Student: The target is a right-handed beta helix domain-containing protein: MIYDCKEIAGIAFGGYDHERGSASAIKIYNNTLVNNLVHILVQEHAQVPSNEIVNNILYQGEPYEGDLTAIEQTMNFIGDPIFVDEETGDFHLSTQSPARNQGIVNQWGGTADLDGKQRVENQKIHLGAFQ

The starting binder is a nanobody: QVQLQESGGGLVQAGGSLRLSCAASGSISNFYQMGWYRQAPGKQRELVAVINDGGAMYADSVKGRFTISRDNAKNTVYLQMDSLRPEDTAVYYCNAIQVTYRAKYYWGQGTQVTVSS

This is the structural model for those sequences.
Amino acid sequence: MIYDCKEIAGIAFGGYDHERGSASAIKIYNNTLVNNLVHILVQEHAQVPSNEIVNNILYQGEPYEGDLTAIEQTMNFIGDPIFVDEETGDFHLSTQSPARNQGIVNQWGGTADLDGKQRVENQKIHLGAFQ
Amino acid sequence: QVQLQESGGGLVQAGGSLRLSCAASGSISNFYQMGWYRQAPGKQRELVAVINDGGAMYADSVKGRFTISRDNAKNTVYLQMDSLRPEDTAVYYCNAIQVTYRAKYYWGQGTQVTVSS
């Protein structure tokens, strides 16, 4: 969960690498990003294969900045996922959320969410940081 | 500049079907997400369905009745609306999100769907 980052970005990758100047095989999976200035910043050294942005919720803020042509992107939801209680900071998905049960299941997603719940139940996963 | 044009709205009896289309002109590539929203009189605009490369997502109220699909070669998104109900009556808006360096959001002018009982 990345919330209210107003300086640079919620997540930034592909900055300067002293030895190679590139970032590869970066896996940005299952994040809930809300009200950041920029949610995901793709910097110049991310323009190599195998970088992935998958299963994220991108709400209230610039979803991306930078060149995304080399980045594999799938099942990232840009919009209101309908949280239980956004006003009080409860960013769990409501039962009516369109982001429920839409996630890609693979080895990069981890096995537990931020509550410690198992991510994959009945061969399905929600988008974002919470199950 | 990208322009979105909806078509396929109209008047239909409850239990009937309509198919909405939204064609994008201008840049033909880079639509990360396309979708449909609706606004009934006196209500806020609400998500109906969106589609991206990973699949389709639906509002709970339309699951099982509506199907979103996309033809990337034509930069066109469709909404098949089956088993229509009077509460589906609204102006339906097409939305597209183009992601190059930053996201750009495009909206259509809307098409009226009226479901009579």

Where do they meet?

Tutor: Mostly on target loops. Numbering runs sequentially along each chain, without an antibody scheme. The binder's CDR2 and framework cover a hydrophobic patch around target M75, F77 and P98. CDR1 meets target N76 and I78, while CDR3 follows the acidic stretch from target E62 to L68. All structures and binding changes here are predictions, not measurements. Each round modifies the best design so far, the parent sequence.

Student: What is the expected effect of Y32F with G54Q on binding?

Tutor: They are expected to diminish it. In CDR1, Y32 rests against target Q73, N76 and I78 and hydrogen-bonds to the N76 backbone. In CDR2, G54 grazes target T74 and M75. Losing the tyrosine hydroxyl may matter, but the variant cannot be placed reliably.

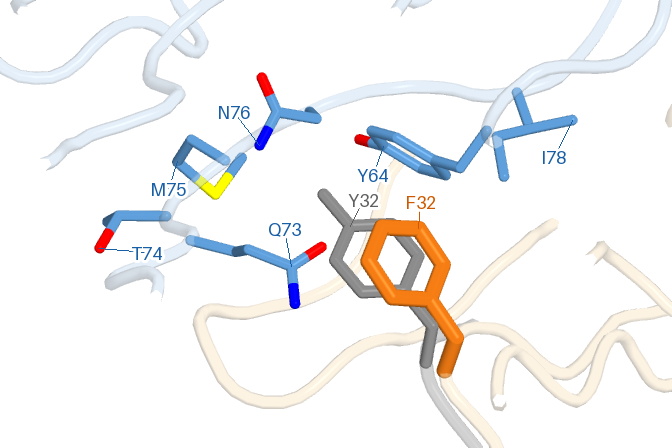
Y32F near target Y64, N76 and I78, with the old side chain gray, the new one orange and target residues blue. These views use one predicted model apiece and draw its polar contacts as dashes; the text counts only contacts that most of the models share.

Student: In what direction, if any, would G55V with A103V move binding?

Tutor: Sharply downward, by prediction. Binder G55 only brushes target M75, while A103 in CDR3 sits against target P63 and bonds to E62 through its own backbone. Branched valine might crowd that spot, though there is no dependable structure to confirm it.

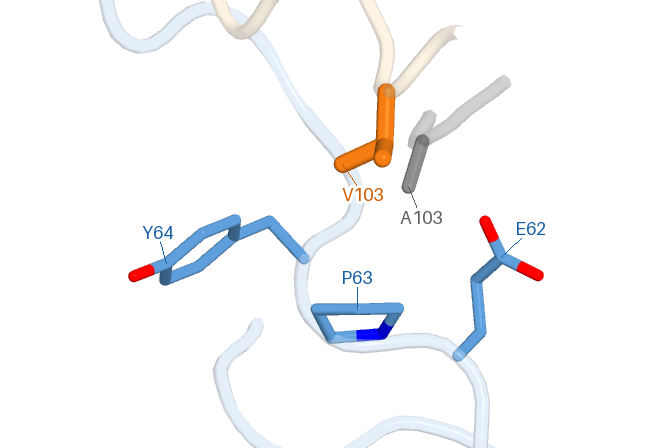
A103V beside target E62, P63 and Y64.

Student: Is binding preserved, improved or reduced following G54M with A103M?

Tutor: Predicted binding is greatly reduced. Two tiny binder residues close to the target become long ones. They may not fit, but the new arrangement is too uncertain to blame either.

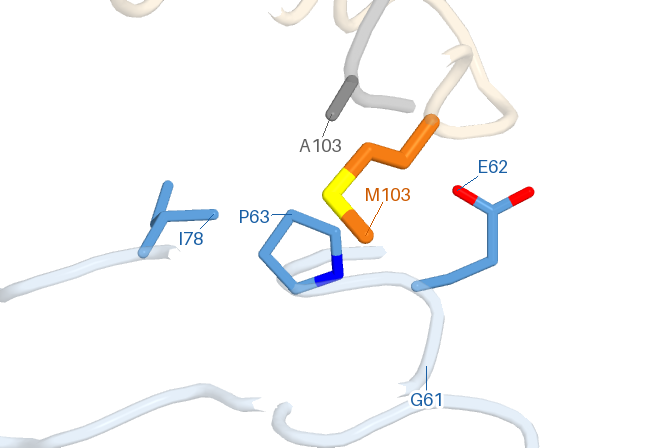
A103M beside target E62, P63 and I78.

Student: Good or bad for binding: D53S with G55N?

Tutor: Bad, as modelled. These CDR2 residues originally just skim target T74 and M75, and the variant has no trustworthy placement, so the contacts leave the loss unexplained.

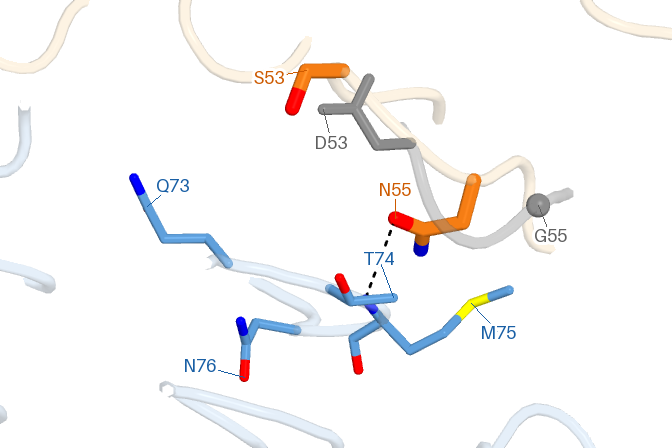
D53S and G55N near target T74, M75 and N76.

Student: Does the variant with G54Y and R102E enhance binding?

Tutor: No, computed binding falls steeply. Binder R102 forms salt bridges with target E62 and E65, which glutamate would probably repel. However, the variant's geometry is unresolved, and the bulky tyrosine could also contribute.

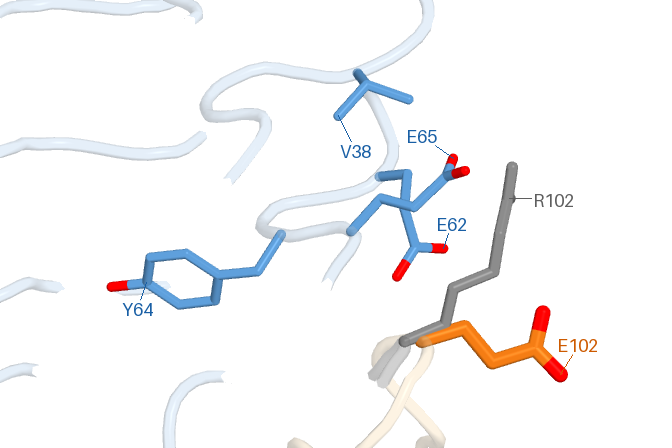
R102E, laid onto the earlier design's pose, near target E62 and E65.

Student: How is the thermodynamic favourability of binding affected by A56N with A103Y?

Tutor: It is predicted to go down. Binder A56 lies at the fringe, by target Q102. Replacing binder A103 may again disturb the fit against target P63, but no clear binding mode emerges. The starting design remains the parent sequence.

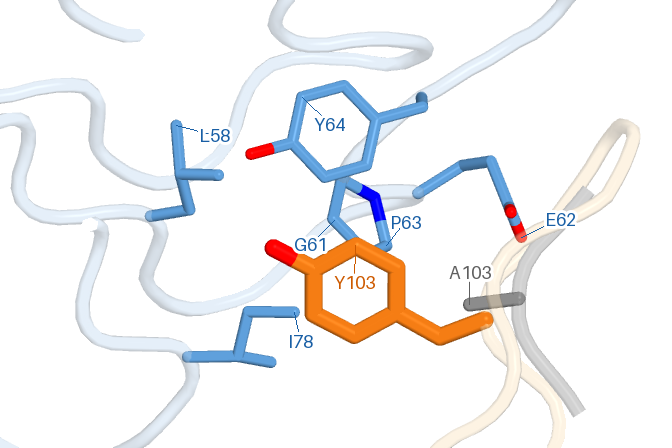
A103Y, superimposed on the earlier design's pose, near target E62, P63 and Y64.

Student: What should N52L with A56G do to binding?

Tutor: They are expected to enhance it greatly, and both enter the parent sequence. In CDR2, N52 hydrogen-bonds to the target N76 backbone, whereas leucine nestles against target M75 and F77, plausibly a better match for those greasy side chains. Binder position 56 still only grazes target Q102. Elsewhere, binder Y32 switches its hydrogen bond from target N76 to Y64, binder Q33 gains contact with target F77, and binder M57 leaves target M75. Leucine looks the likelier cause, but the substitutions are not separated.

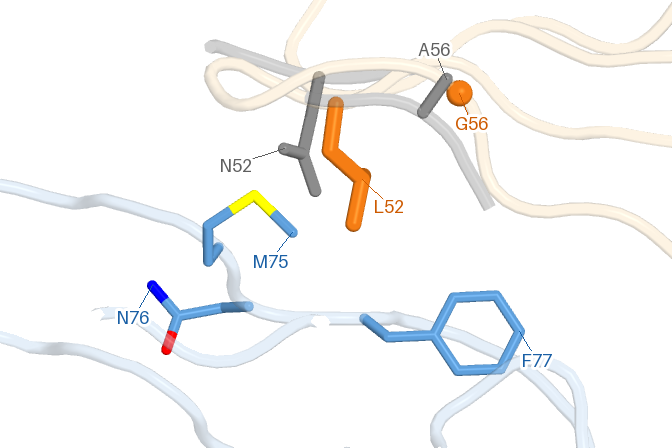
N52L and A56G with target M75, N76 and F77.

Student: Which way, if any, would G55D with Y101E move binding?

Tutor: Downward, in the prediction. Aspartate loses the faint contact with target M75. In CDR3, Y101 lies against target E65 and G66 and pairs backbones with G66, while glutamate hardly engages them. A negative charge probably suits this acidic loop poorly.

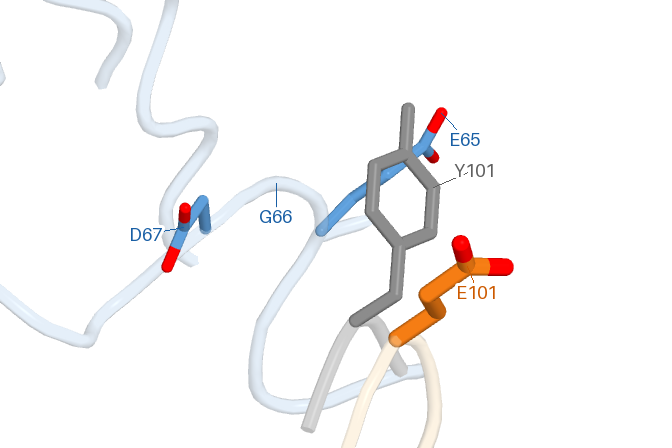
Y101E beside target E65, G66 and D67.

Student: Following G55V with K104D, is binding preserved, improved or reduced?

Tutor: Improved, as computed, so both join the parent sequence. Valine packs against target M75, which glycine scarcely reaches, and binder position 104 has no lasting contact either way. Binder D53 and Y32 gain hydrogen bonds to the backbones of target M75 and N76, respectively, although binder V99 leaves target L68. Extra hydrophobic contact may explain the gain. That also casts suspicion on A103V in the earlier G55V round, though the parent sequence differs.

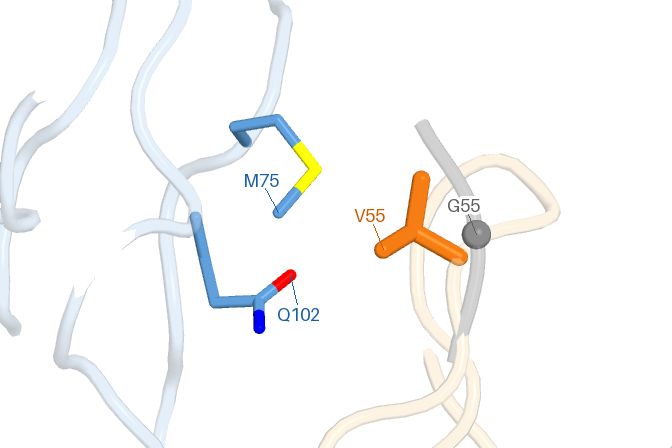
G55V near target M75 and Q102.

Student: Is Y32K with A103D good or bad for binding?

Tutor: Very bad, by prediction. Lysine trades the tyrosine's contacts with target Y64, N76 and I78 for a hydrogen bond to the target Q73 backbone. Aspartate keeps alanine's contacts and adds target Y64, but brings negative charge close to target E62. Binder Y101 also loses its backbone bond to target G66. Lost packing and repulsion could both contribute.

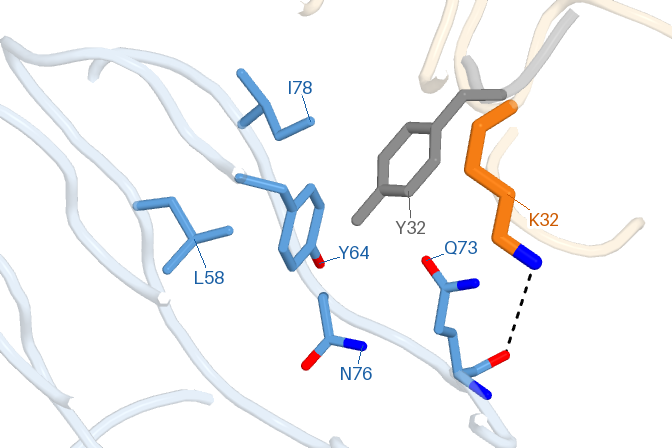
Y32K among target Y64, Q73, N76 and I78.

Student: Does Y32N with G56T enhance binding?

Tutor: No, it reduces modelled binding. Asparagine merely brushes target Q73, apparently too short to replace the ring's contacts. Threonine, like glycine, makes little contact with target Q102.

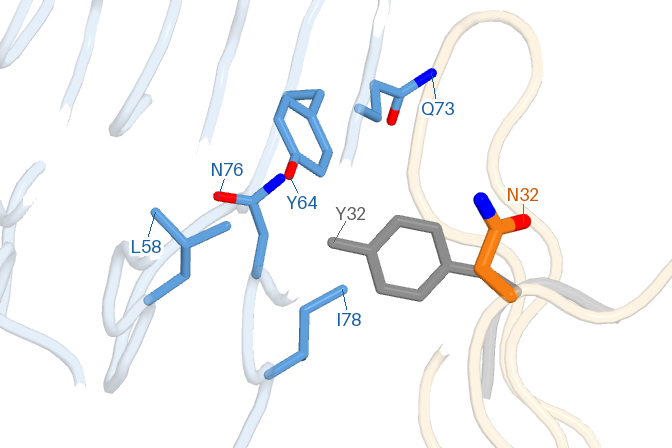
Y32N among target Y64, Q73, N76 and I78.

Student: What happens to the favourability of binding with Y32N and Y105D?

Tutor: It is computed to go down. Binder position 32 gives up the same contacts, and aspartate in CDR3 loses the hold Y105 has on target I78. Removing both rings probably leaves that hydrophobic residue less covered.

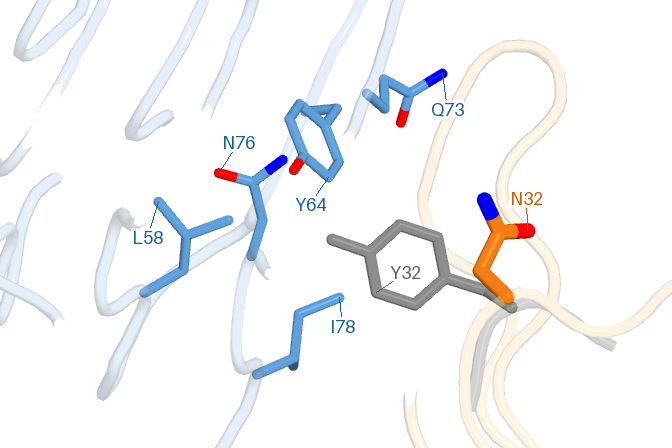
Y32N with target L58, Y64, Q73, N76 and I78.

Student: What effect is expected from R102F with Y105F?

Tutor: Essentially none is expected, and the parent sequence stays. Binder F102 still lies against target E62 and E65, without the salt bridges, while binder F105 keeps target I78 and adds P63. Either the bridges are dispensable or the new packing offsets their loss.

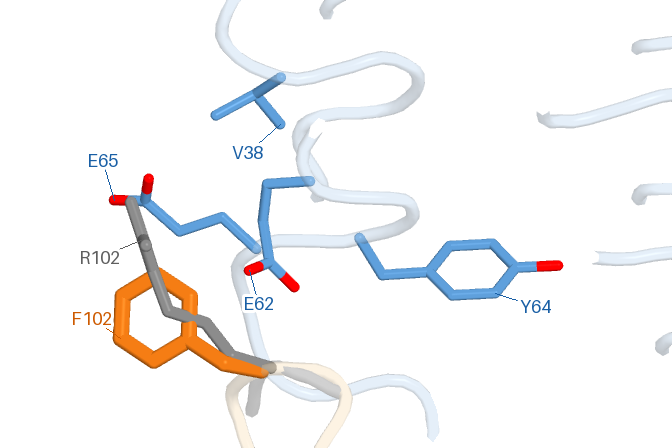
R102F beside target E62, Y64 and E65.

Student: In what direction would L52M with Y101F move binding, if at all?

Tutor: Predicted binding moves downward. Methionine meets target M75, N76 and F77 just as leucine does. Phenylalanine retains the backbone bond to target G66, with packing shifted from target D67 to E65. Binder L47 loses target P98, but these modest differences do not clearly explain the decline.

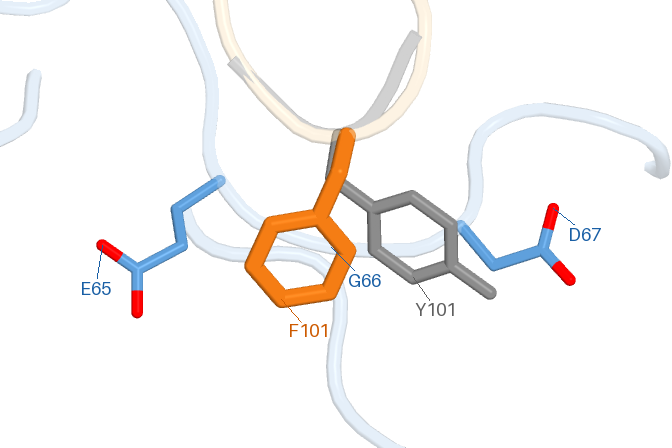
Y101F beside target E65, G66 and D67.

Student: Is binding preserved, improved or reduced by Y32V with Y101F?

Tutor: Reduced, as modelled. Phenylalanine behaves as before, while valine only skims target I78 and cannot make the tyrosine's hydrogen bonds. That loss is a plausible cause, though Y101F may carry its own cost.

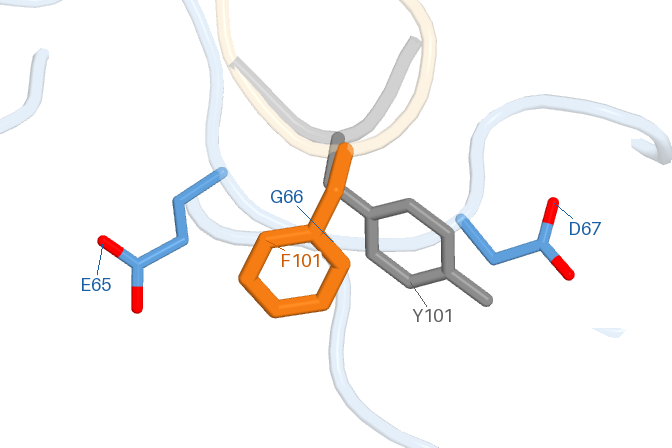
Y101F with target E65, G66 and D67.

Student: Which design comes out best overall?

Tutor: The one carrying N52L, G55V, A56G and K104D: QVQLQESGGGLVQAGGSLRLSCAASGSISNFYQMGWYRQAPGKQRELVAVILDGVGMYADSVKGRFTISRDNAKNTVYLQMDSLRPEDTAVYYCNAIQVTYRADYYWGQGTQVTVSS

It is predicted to bind far better than the start, with moderate confidence in the modelled interface.

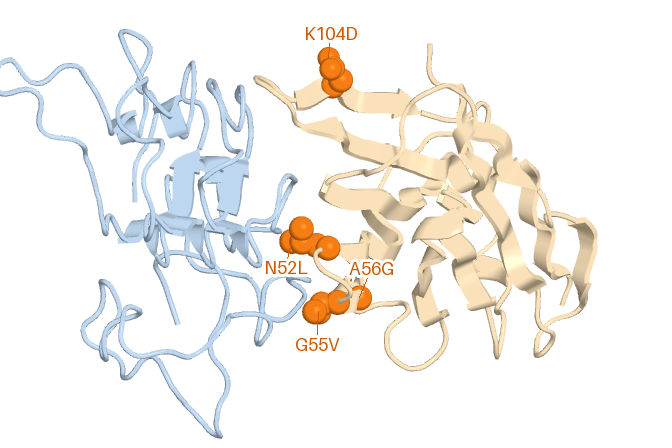
The whole final complex, with the target pale blue, the binder pale orange and side chains that differ from the start as orange spheres.

Student: So what does this target want from a binder?

Tutor: The predictions favor hydrophobic cover over target M75, F77 and P98, supplied by binder L52 and V55 alongside L47, V50 and M57. They favor tyrosine at binder position 32, where it both packs and hydrogen-bonds, with binder Q33, I97 and an aromatic residue at 105 around target I78. Along the acidic loop, they favor binder Y101 and a small A103, both bonding through their backbones, and arginine at 102, although phenylalanine there is tolerated alongside Y105F.

They disfavor acidic residues at binder positions 101 to 103, replacing Y32, and enlarging G54 or A103. Because the substitutions come in pairs, each single-position preference remains an inference.